# Mutating an antibody Fv against a DUF3077 domain-containing protein

The starting design is an antibody Fv that sits on a mostly helical patch of a DUF3077 domain-containing protein. All structures and outcomes here are computational estimates, not measurements.

Target sequence: MSPHSLAVSAIEASIETMLLPGSGPVEDAKAETLVVAYFSLLAIDSNEFKHYCERIRRIAERRKEAA

Starting design, numbered sequentially along each chain: VH: QVQLVQSGAEVKKPGSSVKVSCKASGGTSLINFISWVRQAPGQGLEWMGWIAIGDDLTNYAQKFQGRVIITADESSNTAYMELNSLKSEDTAVYYCAKLGDVGVDSSGNYYVIPLGIWGQGTMVTVSS VL: DIVLTQTPLSLPVSLGDQASISCRSSQSLLDSDGNNQLHWYLQKPGQSPKLLIYKVSNRYSGVPDRFSGSGSGTDFTLKISRVEAEDLGVYFCSQRVPGLRSTFGAGTKLELK

A model of the two together, with the target as the first chain:
């Protein structure tokens, strides 16, 4: 099991949790913290870090617009 | 500006356990990562494991797998390292250390500064 | 696991000397962003280790410019242009392997002749 594969799997699962009904700032923060964690551990690179941060931000923004 | 303050020295008997605390104080950053590193008298540095606080992710050095438990309490900004089944060769100073925050360079590339903030160390003496 | 080999293990100097410490890794330390994840620490007697240099050549906050690092691939060097009394202690190289593990060299003791 590669560190990268483990990181991507965990981050994707956390982002999917953000998309569930009833999710909010707690789920957003958990996903953000996880992306920071795997980047800090060198499991994802700088480009992946940028992409995941932007993706999380967009999901949170869409949720605010729908409210 | 973050400081890591560790619990005091301990004297333990073989076969017992020790739990060392590491509390972050000062600054505005939450503790994201804490590594534990030990140093036996007159010896080099030996990495034990780390915890990513908030996500409950841990990783342990193979030598300590099954004997070490690293935990954290987010509400108190405190990490803990518990070492079980103590032996005399576990006599050492135990350090906690924190990874730096994510930075960005002038080219727009993100980076992390490695273990830049260290606790003062906790002497654990294991003797009969 | 990646093994870091430091030479020399003991480096006697006079104050004002130039000092040079080598660290060789068993594998490349280059990460996917093109950074060599090789770092240098100083531990003075009775103190915690302190970060000096990260990613080969970057001085940490408060580290004087008499400290410099160089190298690539598997061979890395820490240099002190003019040794001062406060520089005495044990120098460790360290790396962070993708896969979330750190290792340290055995250390180089910088001491007075």
């Amino acid at each position: 099991m590669s560190p990268h594969s483990l990181a991507v799997s965990a981050i994707e699962a956390s982002i999917e949790t953000m998309l569930l009904p009833g999710s909010g700032p707690v789920e957003d923060a958990k996903a953000e913290t996880l992306v920071v964690a795997y980047f800090s551990l060198l499991a994802i690179d700088s480009n992946e870090f940028k992409h995941y941060c932007e993706r999380i931000r967009r999901i949170a923004e869409r949720r605010k617009e729908a409210a | 500006q973050v400081q890591l303050v560790q619990s005091g020295a301990e004297v333990k008997k073989p076969g017992s356990s020790v739990k060392v605390s590491c509390k972050a104080s000062g600054g505005t950053s939450l503790i994201n990562f804490i590594s534990w590193v030990r140093q036996a008298p007159g010896q080099g540095l030996e990495w034990m494991g780390w915890i990513a606080i908030g996500d409950d992710l841990t990783n342990y050095a193979q030598k300590f797998q099954g004997r070490v438990i690293i935990t954290a309490d987010e509400s108190s900004n405190t990490a803990y390292m518990e070492l079980n089944s103590l032996k005399s060769e576990d006599t050492a100073v135990y350090y906690c250390a924190k990874l730096g925050d994510v930075g960005v360079d002038s080219s727009g590339n993100y980076y992390v500064i490695p273990l830049g903030i260290w606790g003062q160390g906790t002497m654990v003496t294991v003797s009969s | 696991d990646i093994v870091l080999t430091q030479t020399p293990l003991s480096l006697p100097v006079s104050l004002g000397d130039q000092a040079s410490i080598s660290c060789r890794s068993s594998q490349s330390l280059l990460d996917s962003d093109g950074n060599n994840q090789l770092h240098w620490y100083l531990q003075k007697p009775g103190q915690s280790p302190k970060l000096l240099i990260y990613k080969v050549s970057n001085r940490y906050s408060g580290v004087p410019d008499r400290f410099s690092g160089s190298g690539s691939g598997t061979d890395f060097t820490l240099k002190i242009s003019r040794v001062e009394a406060e520089d005495l202690g044990v120098y460790f190289c360290s790396q962070r392997v993708p896969g979330l593990r750190s290792t340290f060299g055995a250390g180089t003791k910088l001491e007075l002749k």

Heavy Phe33, Trp50 and Leu99 cover target Ser40 and Leu41, while heavy Val102, Tyr110 and Val112 of CDR-H3 gather around target Phe39. Light Gln37 and Arg96 meet target Leu42. Each design below is made from the best so far, the incumbent, and compared with it.

## Heavy Leu57Tyr and light Asp33Arg

Do heavy Leu57Tyr and light Asp33Arg make a better, worse or equivalent binder?

Prediction: A worse binder.

Heavy Leu57 rests on target Tyr38. Light Asp33 hydrogen-bonds to the target Ser46 backbone, close to the like-charged target Asp45. Arginine could relieve that repulsion but cannot accept the same bond. The variant has no reliable pose, so the cause stays open.

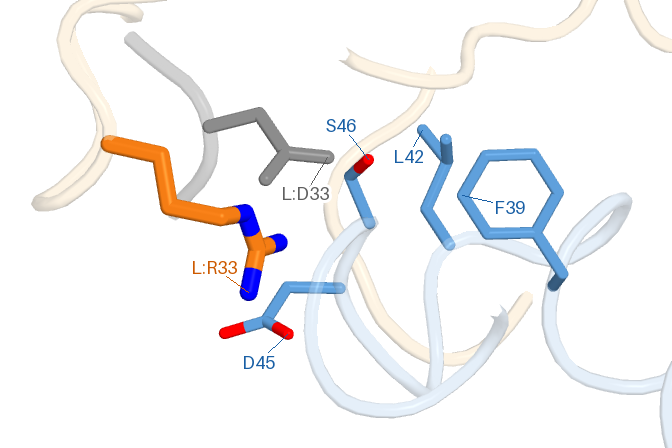
Light Asp33Arg near target Asp45 and Ser46, with the old side chain gray, the new one orange and target residues blue. In every panel, a dashed line is a polar contact in that particular model; the discussion ignores those that don't recur across predictions.

## Heavy Asp55Gly and light Leu100Tyr

After heavy Asp55Gly and light Leu100Tyr, does binding go down?

Prediction: No, it stays about level.

Glycine gives up heavy Asp55's packing against target Leu34, only grazing it and target Thr33. Light position 100 holds no steady contact with either side chain. The lost packing seems dispensable, and the incumbent stays.

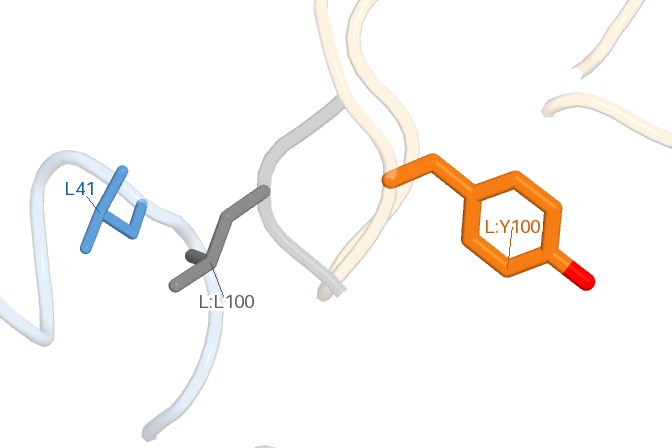
Light Leu100Tyr with target Leu41.

## Heavy Ala52Leu and Leu57Ala

With heavy Ala52Leu and Leu57Ala, does the binder attach better than before?

Prediction: Yes, it attaches better.

Heavy Leu52 brushes target Ala37, as alanine did, and heavy Ala57 lets go of target Tyr38. Elsewhere, heavy Ile31 gains packing on target Val36 and heavy Asp55 leaves target Leu34. Redistributing bulk in CDR-H2 may let the loops settle differently. Both mutations enter the incumbent.

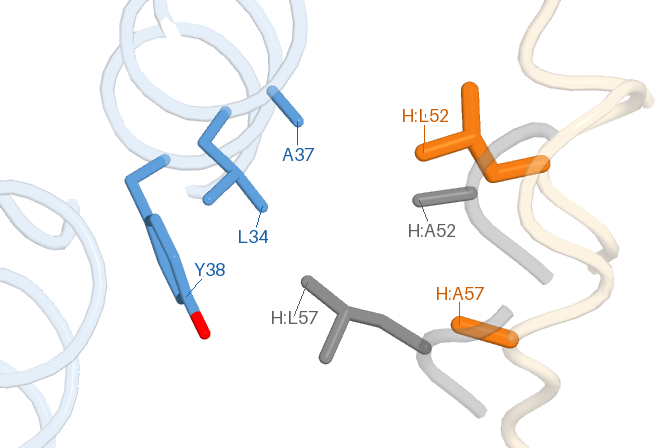
Heavy Leu57Ala and Ala52Leu with target Leu34, Ala37 and Tyr38.

## Light Gln37Tyr and Pro98Glu

Assume light Gln37Tyr and Pro98Glu are introduced. Does binding drop?

Prediction: Yes, it drops sharply.

Light Gln37 lies against target Leu42, and light Pro98 skims target Leu41 and Leu42. No dependable pose remains. A bulky ring may crowd this spot, or glutamate may trade a rigid residue for an unwelcome charge beside leucines.

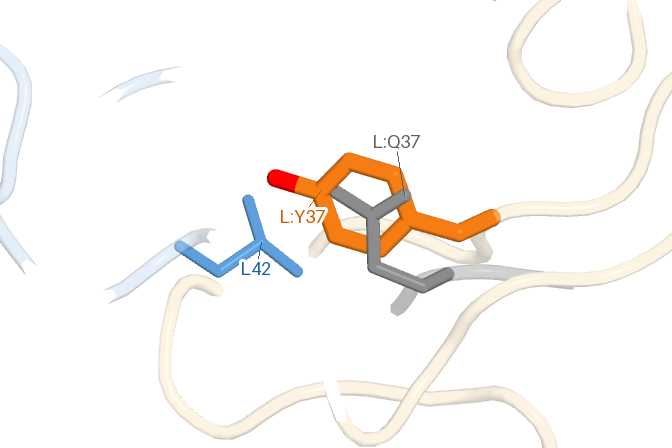
Light Gln37Tyr with target Leu42.

## Light Asp31Glu and Leu100Phe

Is the binder better, worse or equivalent with light Asp31Glu and Leu100Phe?

Prediction: Much worse.

In the incumbent, light Asp31 grazes target Leu42 and light Leu100 now packs against target Leu41. Both mutations keep the chemistry but add size. Crowding is plausible, though the variant's placement is too uncertain to show it.

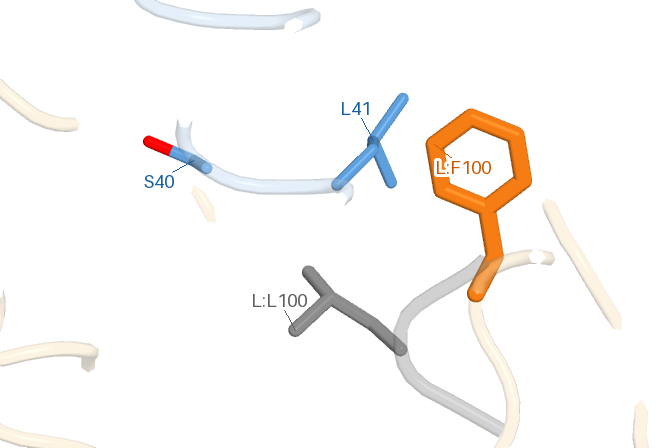
Light Leu100Phe, laid onto the earlier design's pose, with target Ser40 and Leu41.

## Heavy Ile31Ala and Tyr111Arg

Does binding go down after heavy Ile31Ala and Tyr111Arg?

Prediction: Yes, it goes down.

Heavy Ile31 covers target Thr33 and Val36, whereas alanine scarcely reaches Val36. Heavy position 111 only brushes target Phe39 either way. Heavy Leu30 picks up target Val36 and light Pro98 picks up target Leu42, but light Leu100 loses target Leu41. These replacements may not repay the lost hydrophobic packing.

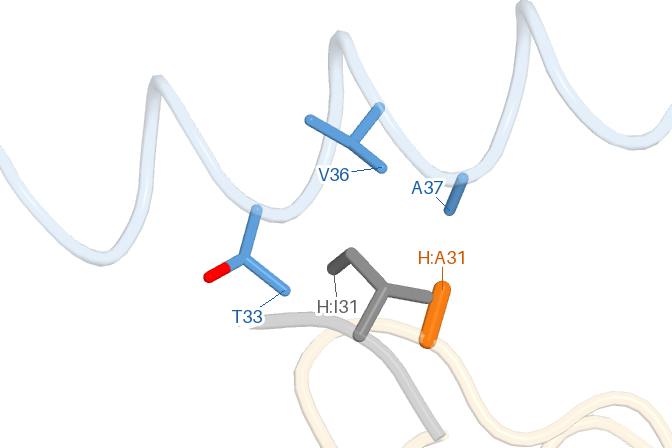
Heavy Ile31Ala with target Thr33, Val36 and Ala37.

## Heavy Val112Asn and light Gln37Ile

Does the binder attach better after heavy Val112Asn and light Gln37Ile?

Prediction: No, it attaches far less well.

Heavy Val112 sits against target Phe39 and Ser40, where a polar amide could be costly to bury. Isoleucine branches near the backbone and may not fit target Leu42 as light Gln37 does. Without a trustworthy pose, both remain suspects.

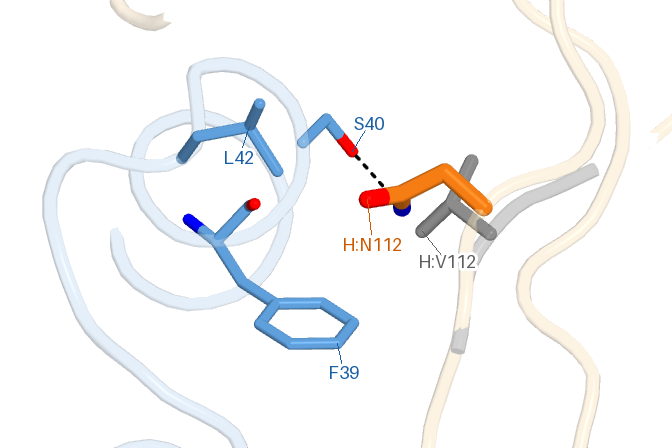
Heavy Val112Asn with target Phe39, Ser40 and Leu42.

## Heavy Tyr110Glu and light Ser32Lys

Suppose heavy Tyr110Glu and light Ser32Lys are made. Does binding drop?

Prediction: Yes, it drops.

Heavy Tyr110 packs against target Phe39, Phe49 and Lys50, with a backbone hydrogen bond to target Ser46. Light Ser32 just reaches target Asp45. Each new charge has a potential partner nearby, yet no convincing pose emerges. Losing the ring beside two phenylalanines probably outweighs any charge pairing.

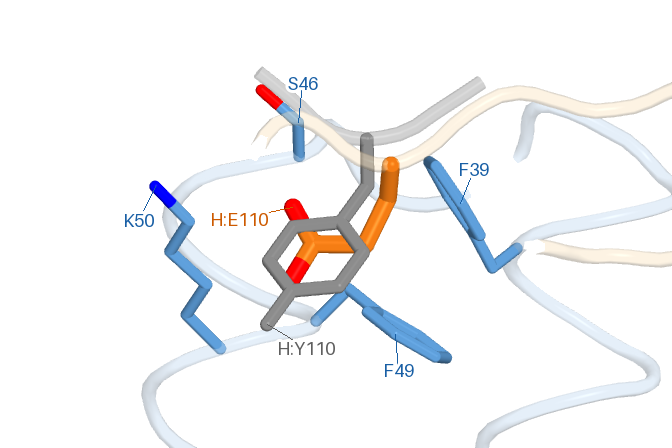
Heavy Tyr110Glu with target Phe39, Ser46, Phe49 and Lys50.

## Heavy Phe33Ile and light Tyr60Phe

Evaluate heavy Phe33Ile and light Tyr60Phe: better, worse or equivalent?

Prediction: A worse binder.

Heavy Phe33 spans target Ala37, Ser40 and Leu41. Isoleucine loses Ser40, although heavy Leu52 now packs against target Ala37. Light position 60 has no steady contact before or after, so the lost reach of the ring is the likelier explanation.

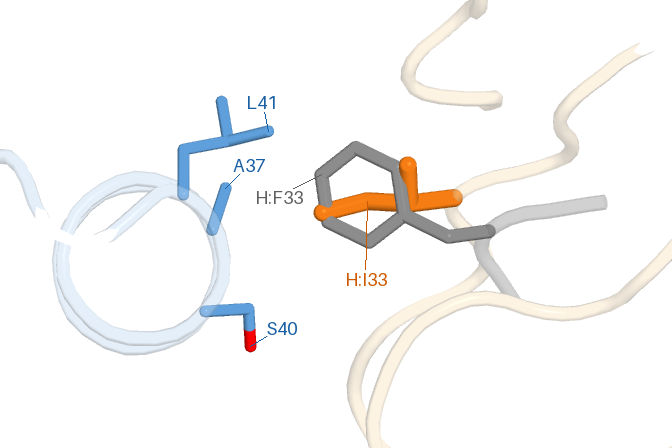
Heavy Phe33Ile with target Ala37, Ser40 and Leu41.

## Heavy Val102Ile and Asn109Ala

After heavy Val102Ile and Asn109Ala, does binding go down?

Prediction: No, it goes up.

Heavy Ile102 meets target Phe39 and Phe49, as valine did, and its extra carbon may fill the space better. Heavy Ala109 keeps asparagine's glancing contact with target Ser46 but not with Lys50. Neither mutation can be credited alone, and both join the incumbent.

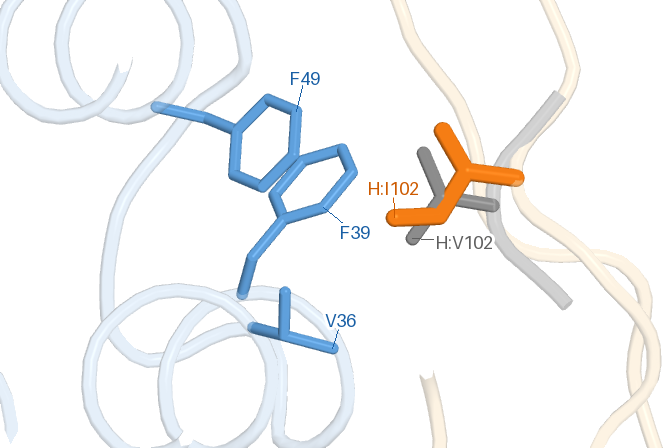
Heavy Val102Ile with target Val36, Phe39 and Phe49.

## Heavy Ala57Ile and Asp101Gly

With heavy Ala57Ile and Asp101Gly, does the binder attach better?

Prediction: No, it attaches less well.

Heavy Ile57 restores packing on target Tyr38, and heavy position 101 has no steady contact in either form. The pose changes, however, so the regained contact may come at the expense of the overall fit.

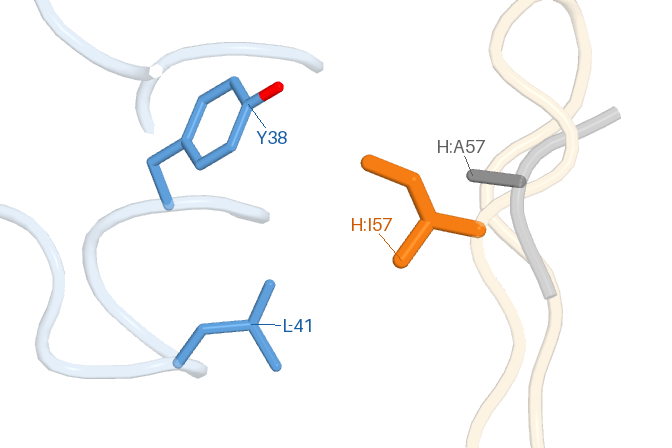
Heavy Ala57Ile with target Tyr38 and Leu41.

## Light Asp31Gly and Ser32Ile

Assume light Asp31Gly and Ser32Ile are introduced. Does binding drop?

Prediction: Yes, steeply.

Light Asp31 and Ser32 only graze target Leu42 and Asp45, respectively, yet the variant finds no reliable pose. Such faint contacts do not explain the loss. Perhaps these polar residues shape CDR-L1 and position light Asp33.

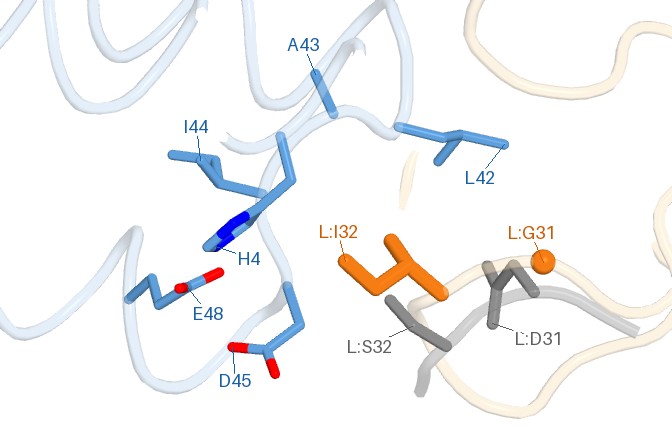
Light Ser32Ile and Asp31Gly near target Leu42, Ile44 and Asp45.

## Heavy Tyr110Phe and light Arg96Tyr

Do heavy Tyr110Phe and light Arg96Tyr give a better, worse or equivalent binder?

Prediction: A far worse binder.

Heavy Phe110 keeps a ring to offer target Phe39 and Phe49, losing only a hydroxyl. Light Arg96 hydrogen-bonds to the target Ser40 backbone and lies along target Leu42, an arrangement tyrosine may be unable to copy. That is the more drastic change, but no dependable pose confirms its role.

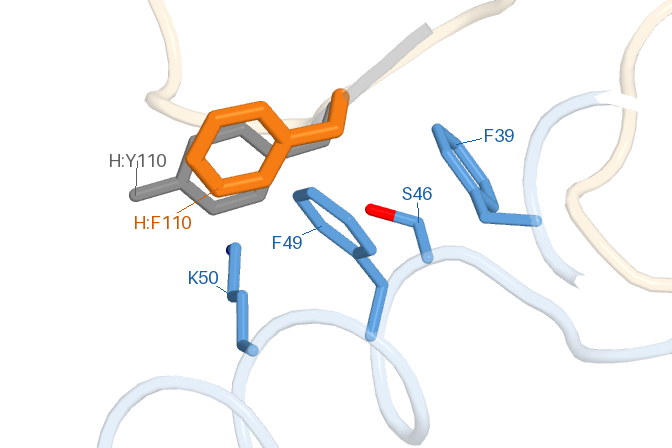
Heavy Tyr110Phe with target Phe39, Ser46, Phe49 and Lys50.

## Heavy Asp55Gln and light Arg101Leu

Does binding go down after heavy Asp55Gln and light Arg101Leu?

Prediction: No, it stays about level.

Neither original residue holds a steady contact. Heavy Gln55 brushes target Thr33, and light Leu101 brushes target Leu41. Light Pro98 gains target Leu42 while light Leu100 loses target Leu41, apparently an even trade. The incumbent stays.

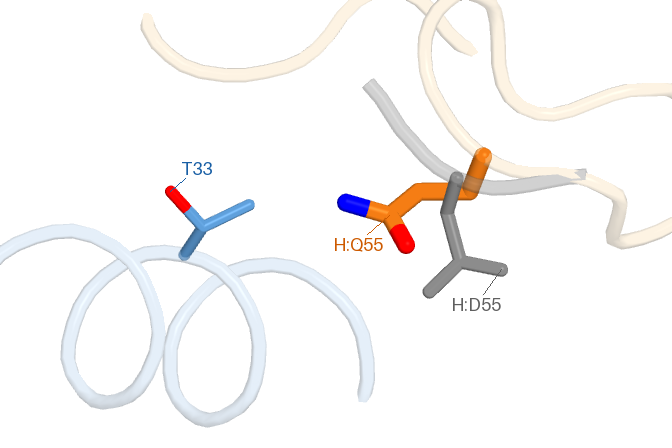
Heavy Asp55Gln with target Thr33.

## Heavy Asp101Gly and Tyr110Phe

After heavy Asp101Gly and Tyr110Phe, does the binder attach better?

Prediction: Yes, it attaches better.

Heavy Phe110 retains tyrosine's packing on target Phe39, Phe49 and Lys50 and the backbone bond to target Ser46. Heavy Gly101, like aspartate, makes no steady contact. The contacts do not explain the gain, though shedding polar groups or loosening CDR-H3 might. Both mutations are kept, and their success together suggests that their earlier partners, heavy Ala57Ile and light Arg96Tyr, drove those losses.

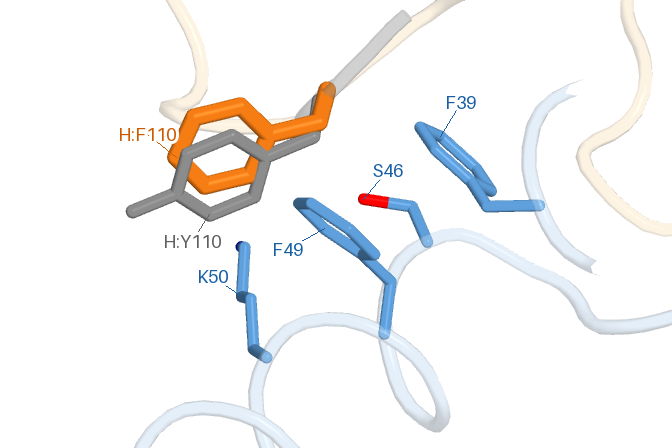
Heavy Tyr110Phe with target Phe39, Ser46, Phe49 and Lys50.

## The final design and what the target wants

The best design carries heavy Ala52Leu, Leu57Ala, Asp101Gly, Val102Ile, Asn109Ala and Tyr110Phe, with the light chain unchanged. It is predicted to bind far better than the start, through a confidently modelled interface.

Final design: VH: QVQLVQSGAEVKKPGSSVKVSCKASGGTSLINFISWVRQAPGQGLEWMGWILIGDDATNYAQKFQGRVIITADESSNTAYMELNSLKSEDTAVYYCAKLGGIGVDSSGAFYVIPLGIWGQGTMVTVSS VL: DIVLTQTPLSLPVSLGDQASISCRSSQSLLDSDGNNQLHWYLQKPGQSPKLLIYKVSNRYSGVPDRFSGSGSGTDFTLKISRVEAEDLGVYFCSQRVPGLRSTFGAGTKLELK

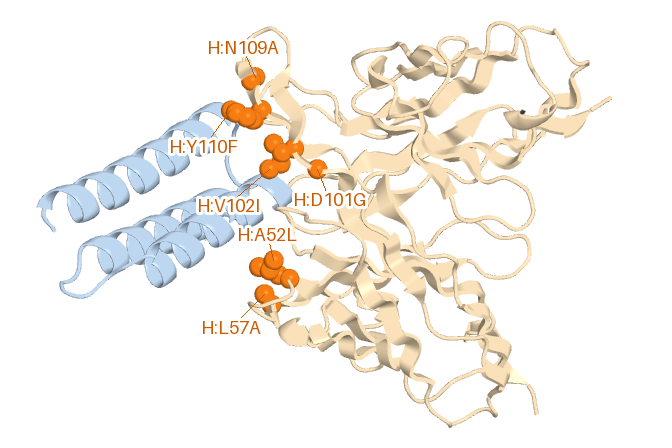
The final complex, with the target pale blue, the binder pale orange and side chains that differ from the start as orange spheres.

The predictions favor hydrophobic side chains around target Phe39: isoleucine at heavy 102, valine at heavy 112 and a ring at heavy 110, which also reaches target Phe49 and Lys50. The backbones of heavy Gly108 and Phe110 bond to target Lys50 and Ser46, respectively. Over target Ala37, Ser40 and Leu41, the favored set is heavy Phe33, Trp50, Leu52 and Leu99, with a small residue at heavy 57.

On the light chain, the predictions favor keeping Arg96 and Asp33 for their hydrogen bonds to the target backbone, and Gln37 against target Leu42. Heavy 55 appears tolerant. Because mutations came in pairs, the cautions are inferences: avoid charged or amide side chains at heavy 110 and 112, smaller ones at heavy 31 and 33, added bulk at heavy 57, and changes to light 31 and 32.